# Nanobody design against 4a-hydroxytetrahydrobiopterin dehydratase

Target, 4a-hydroxytetrahydrobiopterin dehydratase: MQWNELNNTITKTFEFNSYLDGIDFVNEVANLAEQENHHPDIEIVYCKVTISLTTHDVGGLTDKDYKLAKLIDDLNI

Starting nanobody, numbered sequentially along the chain: EVQLVESGGGLVQPGGSLRLSCAASGFTPGVYKDSWVRQAPGKGLEWVSYIVPAYDFTNYADSVKGRFTISRDNSKNTLYLQMNSLRAEDTASYYCARNRVDDRYEIVWGQGTLVTVSS

Predicted structure:
Amino acid sequence: MQWNELNNTITKTFEFNSYLDGIDFVNEVANLAEQENHHPDIEIVYCKVTISLTTHDVGGLTDKDYKLAKLIDDLNI
Amino acid sequence: EVQLVESGGGLVQPGGSLRLSCAASGFTPGVYKDSWVRQAPGKGLEWVSYIVPAYDFTNYADSVKGRFTISRDNSKNTLYLQMNSLRAEDTASYYCARNRVDDRYEIVWGQGTLVTVSS
């Protein structure tokens, strides 16, 4: 429900009614990542998609992480 | 010059509620992280919650999730902490702090407001 911060990373798990709804969500996240030139780690386990955001070259969280988190939350889910 | 001023602390019974305020002034435009940090008597600092108002991004320590709510009124430049279901272990001095998201070492602190939760 809420992004968790641990070890300079924010992470959130989204659950879907079907596997393909999760895949559609991942494609939407990928499009946002390309648009913002900032790419999360994405993990798919059945109908759960976990998104993790950090800024590797800084070794922590930046404006890009929080901005992309907001854009992902604003997706229709 | 930049300033943070907390208010709203006081004495409250267990199970009660308080709302803390932190008025900000003098800050230049930017993307900020606004935080509440507390210090119980004789203890170290404990991070409580933060908000990044530009993205309405909030986060909470596990010890306060579901009981405390952070919010910000941008028109008043005021940060709030709504504290519900208060417990004795919430007794502490509560500080607001503010930094640019991209500058985690330049933190501005308020002077604190005391919250005492006691029967």
């Amino acid at each position: 429900m809420q992004w968790n911060e641990l070890n300079n990373t924010i992470t959130k798990t989204f659950e879907f009614n079907s596997y393909l709804d999760g895949i559609d969500f991942v494609n939407e996240v990928a499009n946002l990542a390309e648009q913002e030139n900032h790419h999360p780690d994405i993990e798919i386990v059945y109908c759960k998609v976990t998104i993790s955001l950090t800024t590797h070259d800084v070794g922590g969280l930046t404006d890009k992480d929080y901005k992309l988190a907001k854009l992902i939350d604003d997706l229709n889910i | 010059e930049v300033q943070l001023v907390e208010s709203g602390g006081g004495l409250v019974q267990p199970g009660g509620s308080l709302r803390l305020s932190c008025a900000a002034s003098g800050f230049t435009p930017g993307v900020y992280k606004d935080s509440w940090v507390r210090q119980a008597p004789g203890k170290g600092l404990e991070w409580v919650s933060y908000i990044v108002p530009a993205y309405d991004f909030t986060n909470y320590a596990d010890s306060v999730k579901g009981r405390f709510t952070i919010s910000r009124d941008n028109s008043k430049n005021t940060l709030y902490l709504q504290m519900n279901s208060l417990r004795a272990e919430d007794t502490a001095s509560y500080y607001c702090a503010r930094n640019r998201v991209d500058d985690r070492y330049e933190i501005v602190w308020g002077q604190g407001t005391l919250v005492t939760v006691s029967s």

All structures and effects on binding described here are computed, and none has been tested experimentally.

## 1. Y50→N/F57→P

Both mutations fall in the binder's CDR2. Y50 hydrogen-bonds to and packs against target E5 and Y66, while F57 lies against target W3, I10, Y66 and A69. Predicted binding is greatly reduced, and the candidate has no reliable docking position. Losing both rings probably removes much of the buried surface, and proline may also strain the loop, but the effects cannot be separated.

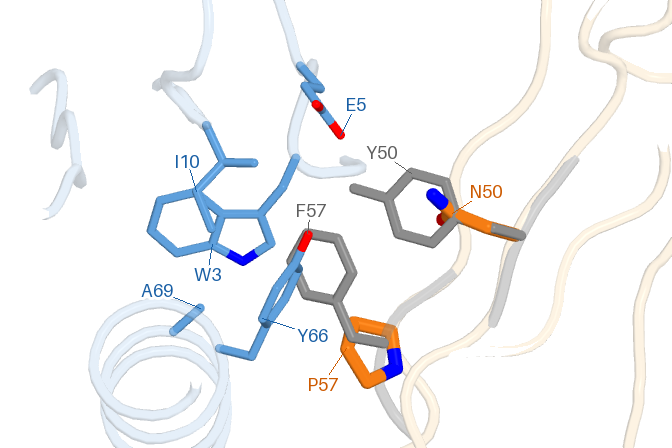
Y50→N/F57→P near target W3, E5, I10, Y66 and A69, with old side chains gray, new ones orange and target residues blue. Throughout, dashed lines are the polar contacts of just the one model drawn; the text goes by what most predictions agree on, which may be fewer bonds.

## 2. Y50→V

Valine replaces the binder tyrosine that contacts target E5 and Y66, with F57 left intact. The mutation is predicted to be strongly deleterious, and no dependable complex emerges. Valine is short and has no hydroxyl, so it likely supplies neither the packing nor the hydrogen bonds of tyrosine.

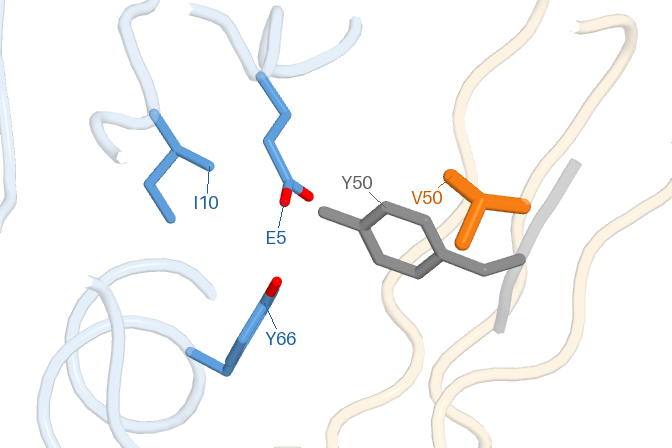
Y50→V with target E5, I10 and Y66.

## 3. V31→L

In CDR1, binder V31 only grazes target D63. With leucine there, predicted binding is reduced. The longer side chain does pack against D63, but hydrocarbon is a poor partner for a carboxylate and may shield it from water without offering a hydrogen bond in return.

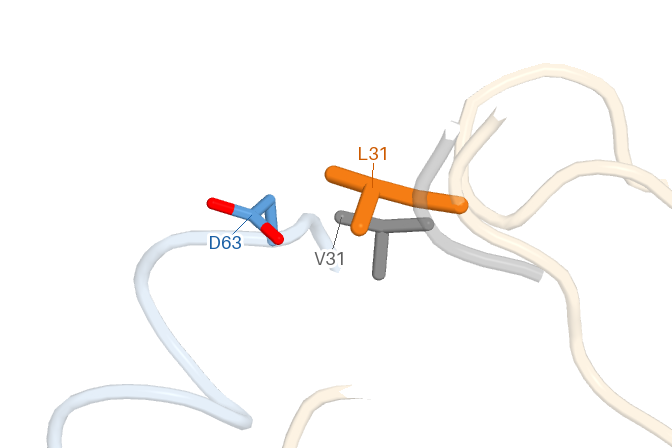
V31→L beside target D63.

## 4. F57→L

This candidate puts leucine in place of the binder ring that spans target W3, I10, Y66 and A69. The change is predicted to be deleterious. L57 reaches only Y66, and packing is also lost between binder Y50 and target Y66 and between binder V101 and target T62. Leucine appears too small to cover this hydrophobic patch, which may loosen the neighboring contacts.

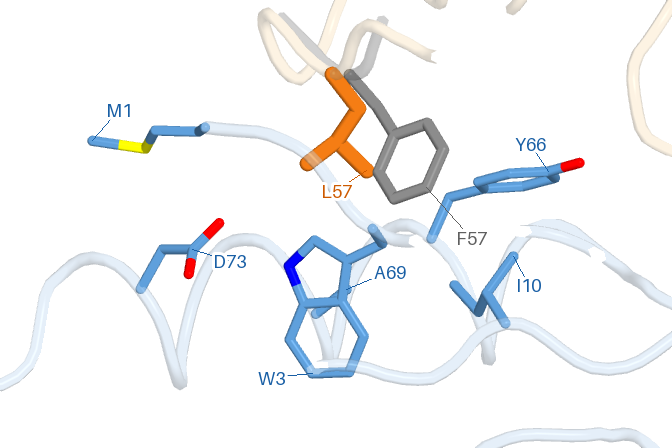
F57→L among target W3, I10, Y66 and A69.

## 5. Y50→I/F57→T

Two β-branched residues replace binder Y50, which contacts target E5 and Y66, and binder F57, which covers the patch around target W3 and I10. Predicted binding is sharply reduced, with no credible placement on the target. Neither mutation is isolated here, although the result agrees with the earlier losses on removing either ring.

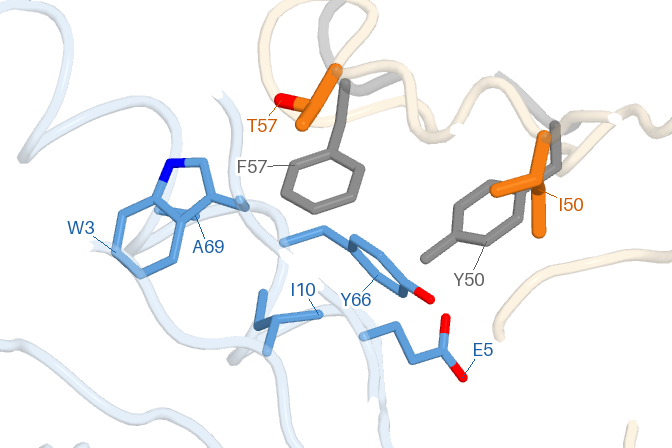
Y50→I/F57→T with target W3, E5, I10, Y66 and A69.

## 6. Y55→I

Binder Y55, in CDR2, lies along a target helix, packing against D63, Y66, K67 and K70 and hydrogen-bonding to D63. Isoleucine here is predicted to be deleterious. It still touches Y66, K67 and K70 but loses all contact with D63, suggesting that hydrophobic packing alone does not replace tyrosine's reach and polar tip.

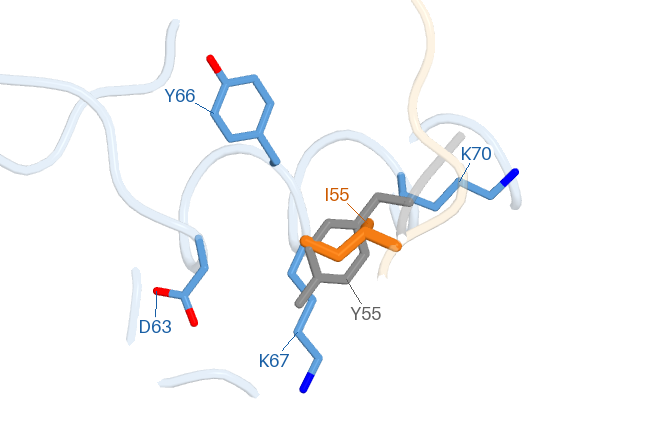
Y55→I against target D63, Y66, K67 and K70.

## 7. V31→S

Binder V31, in marginal contact with target D63, becomes serine. Predicted binding is improved, and this candidate becomes the best design so far. S31 hydrogen-bonds to D63, although binder Y50 no longer packs against target Y66. Taken with the leucine result, this suggests that the aspartate rewards a hydrogen-bond donor more than added bulk.

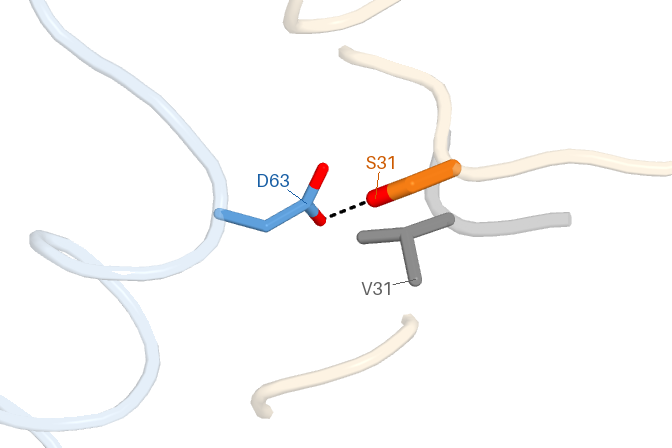
V31→S beside target D63.

## 8. F57→L

Leucine again replaces binder F57, now with S31 present and the ring still resting on target W3, I10, Y66 and A69. This time the mutation is predicted to be strongly deleterious, and the binder cannot be placed reliably. The new serine evidently does not compensate for the ring, though the contacts do not explain why the penalty is larger than before.

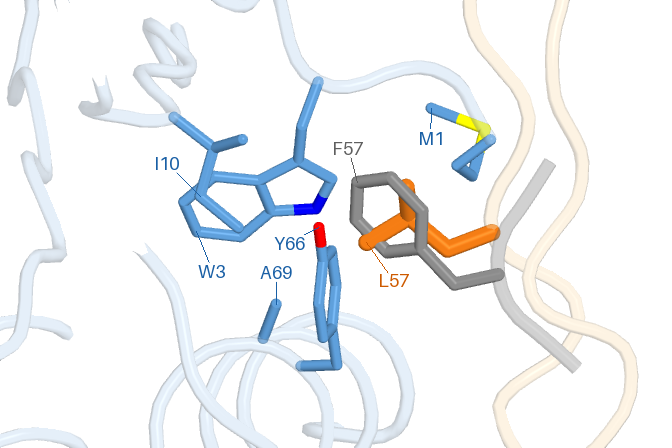
F57→L near target W3, I10, Y66 and A69.

## 9. R104→L

Binder R104, in CDR3, brushes target N8, G59 and G60. Exchanging it for leucine reduces predicted binding. L104 makes no persistent target contact, and hydrogen bonds are lost from binder N59 to the target W3 backbone and from the binder Y60 backbone to target Q2, even as binder Y50 gains packing and a hydrogen bond with target Y66. Arginine may suit this polar edge better, but the link to those other changes is unclear.

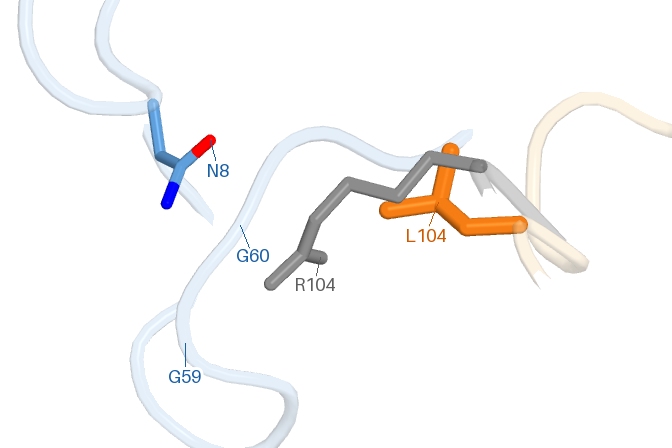
R104→L near target N8, G59 and G60.

## 10. Y55→H

Histidine takes the place of the binder tyrosine that bonds to target D63 and lies against Y66, K67 and K70. Predicted binding is greatly reduced, leaving no trustworthy model of the complex. Histidine is aromatic and can donate a hydrogen bond, but it is probably too short to reach D63 while covering the same stretch of helix.

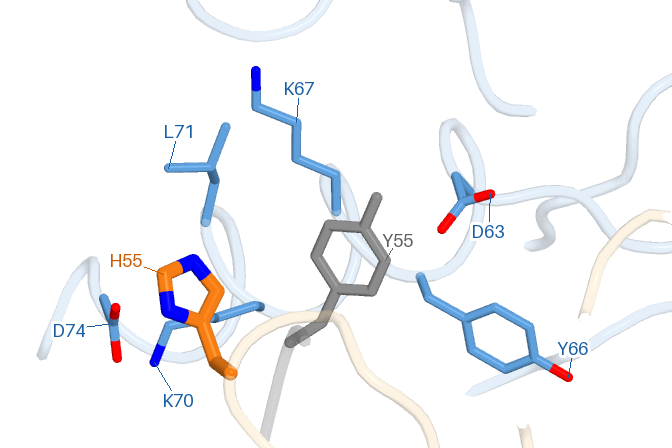
Y55→H with target D63, Y66, K67 and K70.

## 11. N59→T

In CDR2, binder N59 hydrogen-bonds to target Q2 and to the backbone of W3. Threonine is predicted to be beneficial and joins S31 in the best design so far. T59 keeps the W3 bond, while the bonds to Q2 from this position and from the binder Y60 backbone disappear. Binder Y50 gains packing and a hydrogen bond with target Y66, and binder D56 forms a salt bridge with target K70. The compact, β-branched threonine may seat CDR2 more favorably against the helix.

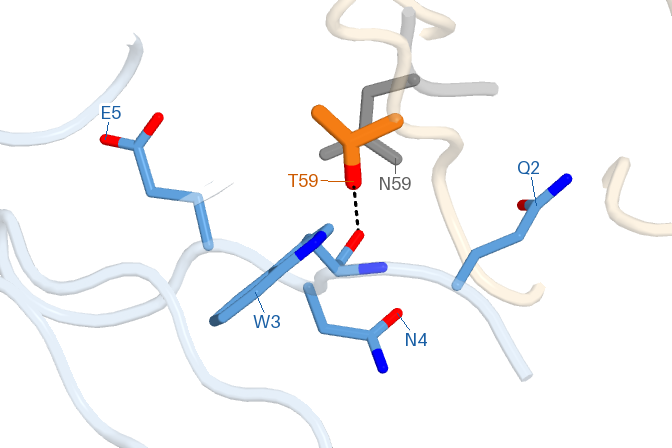
N59→T beside target Q2, W3, N4 and E5.

## 12. F57→I

Isoleucine is substituted for binder F57 at its contact with target W3, I10, Y66 and A69. The predicted effect is strongly deleterious, and no convincing bound arrangement is found. As with leucine, being hydrophobic seems insufficient where a broad, flat ring bridges several target side chains.

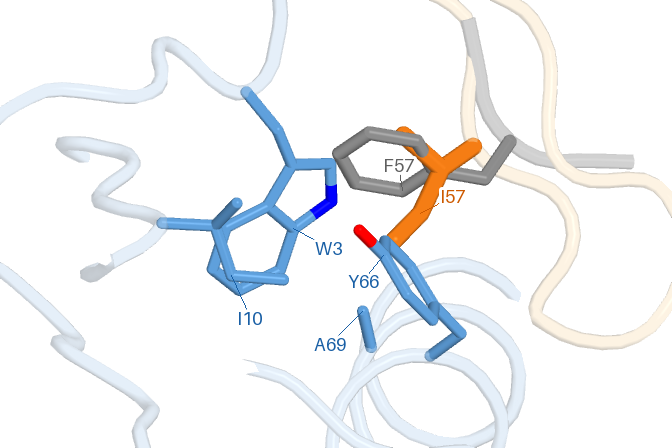
F57→I among target W3, I10, Y66 and A69.

## 13. V52→F/F57→M

This candidate enlarges CDR2 residue V52, which packs against target Y66, and puts a flexible methionine in place of binder F57 on the W3 and I10 patch. Predicted binding is heavily reduced, and the docking becomes unreliable. Crowding at 52, loss of the ring at 57, or both could be responsible.

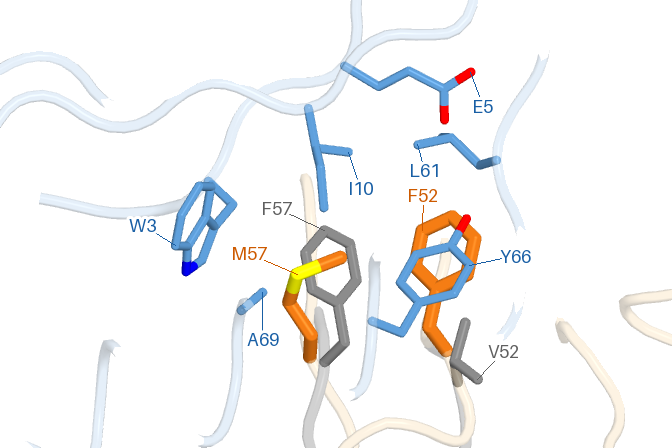
V52→F/F57→M with target W3, E5, I10, L61, Y66 and A69.

## 14. Y55→F

Binder Y55 keeps its ring, which packs against target D63, Y66, K67 and K70, but loses the hydroxyl that bonds to D63. This is predicted to be strongly deleterious. The binder shifts on the target, F55 touches only K67, and a hydrogen bond between binder framework K65 and target N4 is lost. Since the hydroxyl is the only chemical difference, its bond to D63 likely helps hold the ring in position.

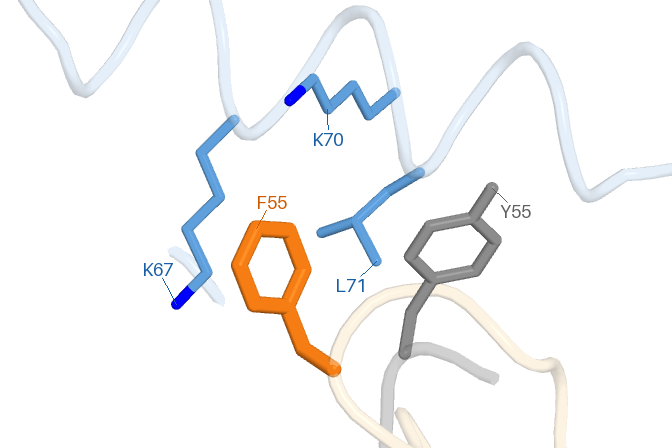
Y55→F with target K67, K70 and L71.

## 15. V52→P

Binder V52, which rests against target Y66, becomes proline. Predicted binding is greatly reduced, and the model settles on no reliable binding mode. Proline is close to valine in size but restricts the backbone and lacks an amide hydrogen, so it may distort the loop that presents Y55 and F57.

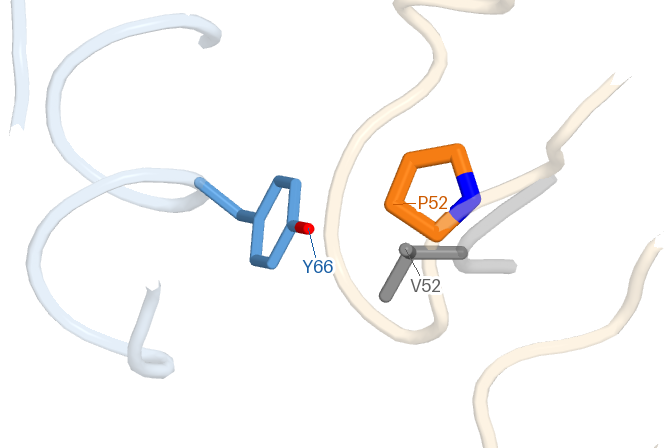
V52→P beside target Y66.

## 16. Y55→T

Threonine offers a hydroxyl on a much shorter side chain where binder Y55 contacts target D63, Y66, K67 and K70. The mutation is predicted to be strongly deleterious. In a displaced complex, T55 packs against D63, Y66 and K67 without hydrogen-bonding to D63. Binder Y50 loses its packing on target E5 and its bond to target Y66, and the salt bridge from binder D56 to target K70 breaks. The hydroxyl apparently needs tyrosine's length to be useful.

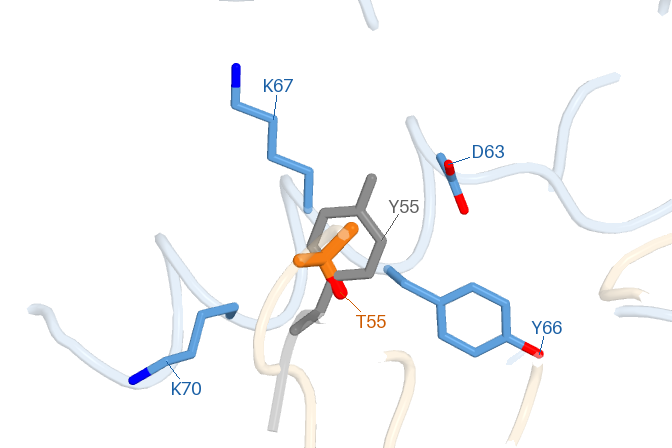
Y55→T against target D63, Y66, K67 and K70.

## 17. T58→I/E106→N

Binder T58, in CDR2, only skims target W3, and E106, in CDR3, has no lasting target contact. Together the mutations improve predicted binding, and both are kept. I58 lightly touches target Q2 and W3, while N106 still makes no stable contact. Elsewhere, binder K33 forms a salt bridge with target E5, and both T59 and the Y60 backbone of the binder hydrogen-bond to target Q2. The benefit looks indirect, perhaps through loop shape or the removal of a negative charge, and cannot be assigned to either mutation.

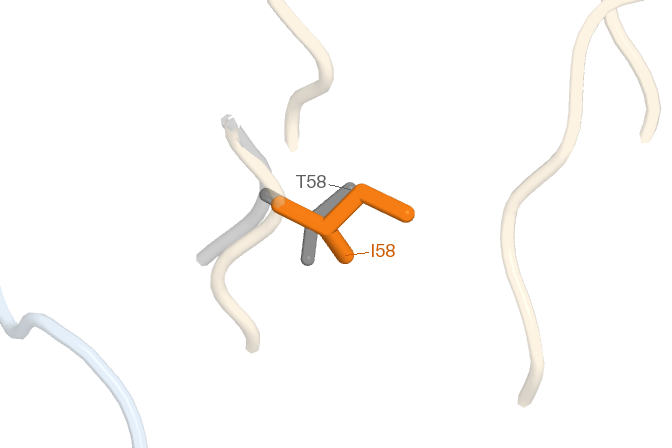
Close-up of T58→I, with no target residue near enough to be drawn.

## The resulting design

The best design overall carries V31→S/T58→I/N59→T/E106→N. Its predicted binding is greatly improved over the starting nanobody, and its interface is modeled with confidence.

Final sequence: EVQLVESGGGLVQPGGSLRLSCAASGFTPGSYKDSWVRQAPGKGLEWVSYIVPAYDFITYADSVKGRFTISRDNSKNTLYLQMNSLRAEDTASYYCARNRVDDRYNIVWGQGTLVTVSS

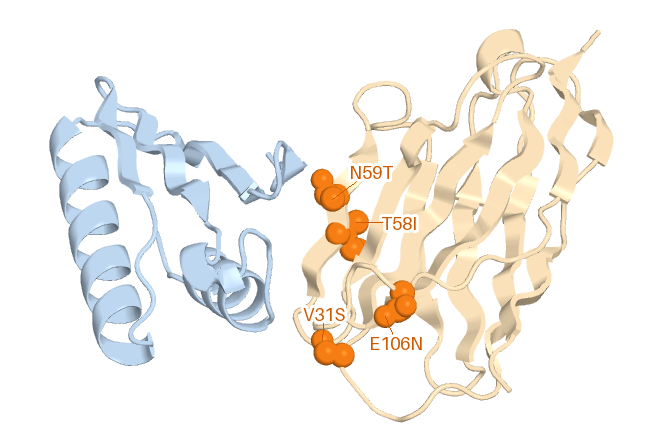
The final complex, with the target pale blue, the binder pale orange and the side chains that differ from the start shown as orange spheres.

## What this target wants from a binder

The predictions favor an aromatic CDR2 gathered around target Y66. Binder position 50 is best left as tyrosine, hydrogen-bonding to target E5 and Y66. Position 55 calls for tyrosine's ring and hydroxyl together, to cover the helix and bond to target D63. Position 57 favors phenylalanine across target W3, I10, Y66 and A69. Binder V52 and V101 add compact packing against Y66.

Around this core, the models favor polar partners: serine at binder 31 for target D63, and threonine at 59 for target Q2 and the W3 backbone. The final model also has salt bridges from binder K33 to target E5 and from binder D56 to target K70, though neither binder residue is tested by mutation. I58 and N106 are supported only as a pair.

The predictions argue against replacing the rings at binder 50, 55 and 57 with smaller side chains, removing the Y55 hydroxyl, placing proline at 52, or putting leucine at 31 or 104. They favor preserving the aromatic core and refining the residues around it.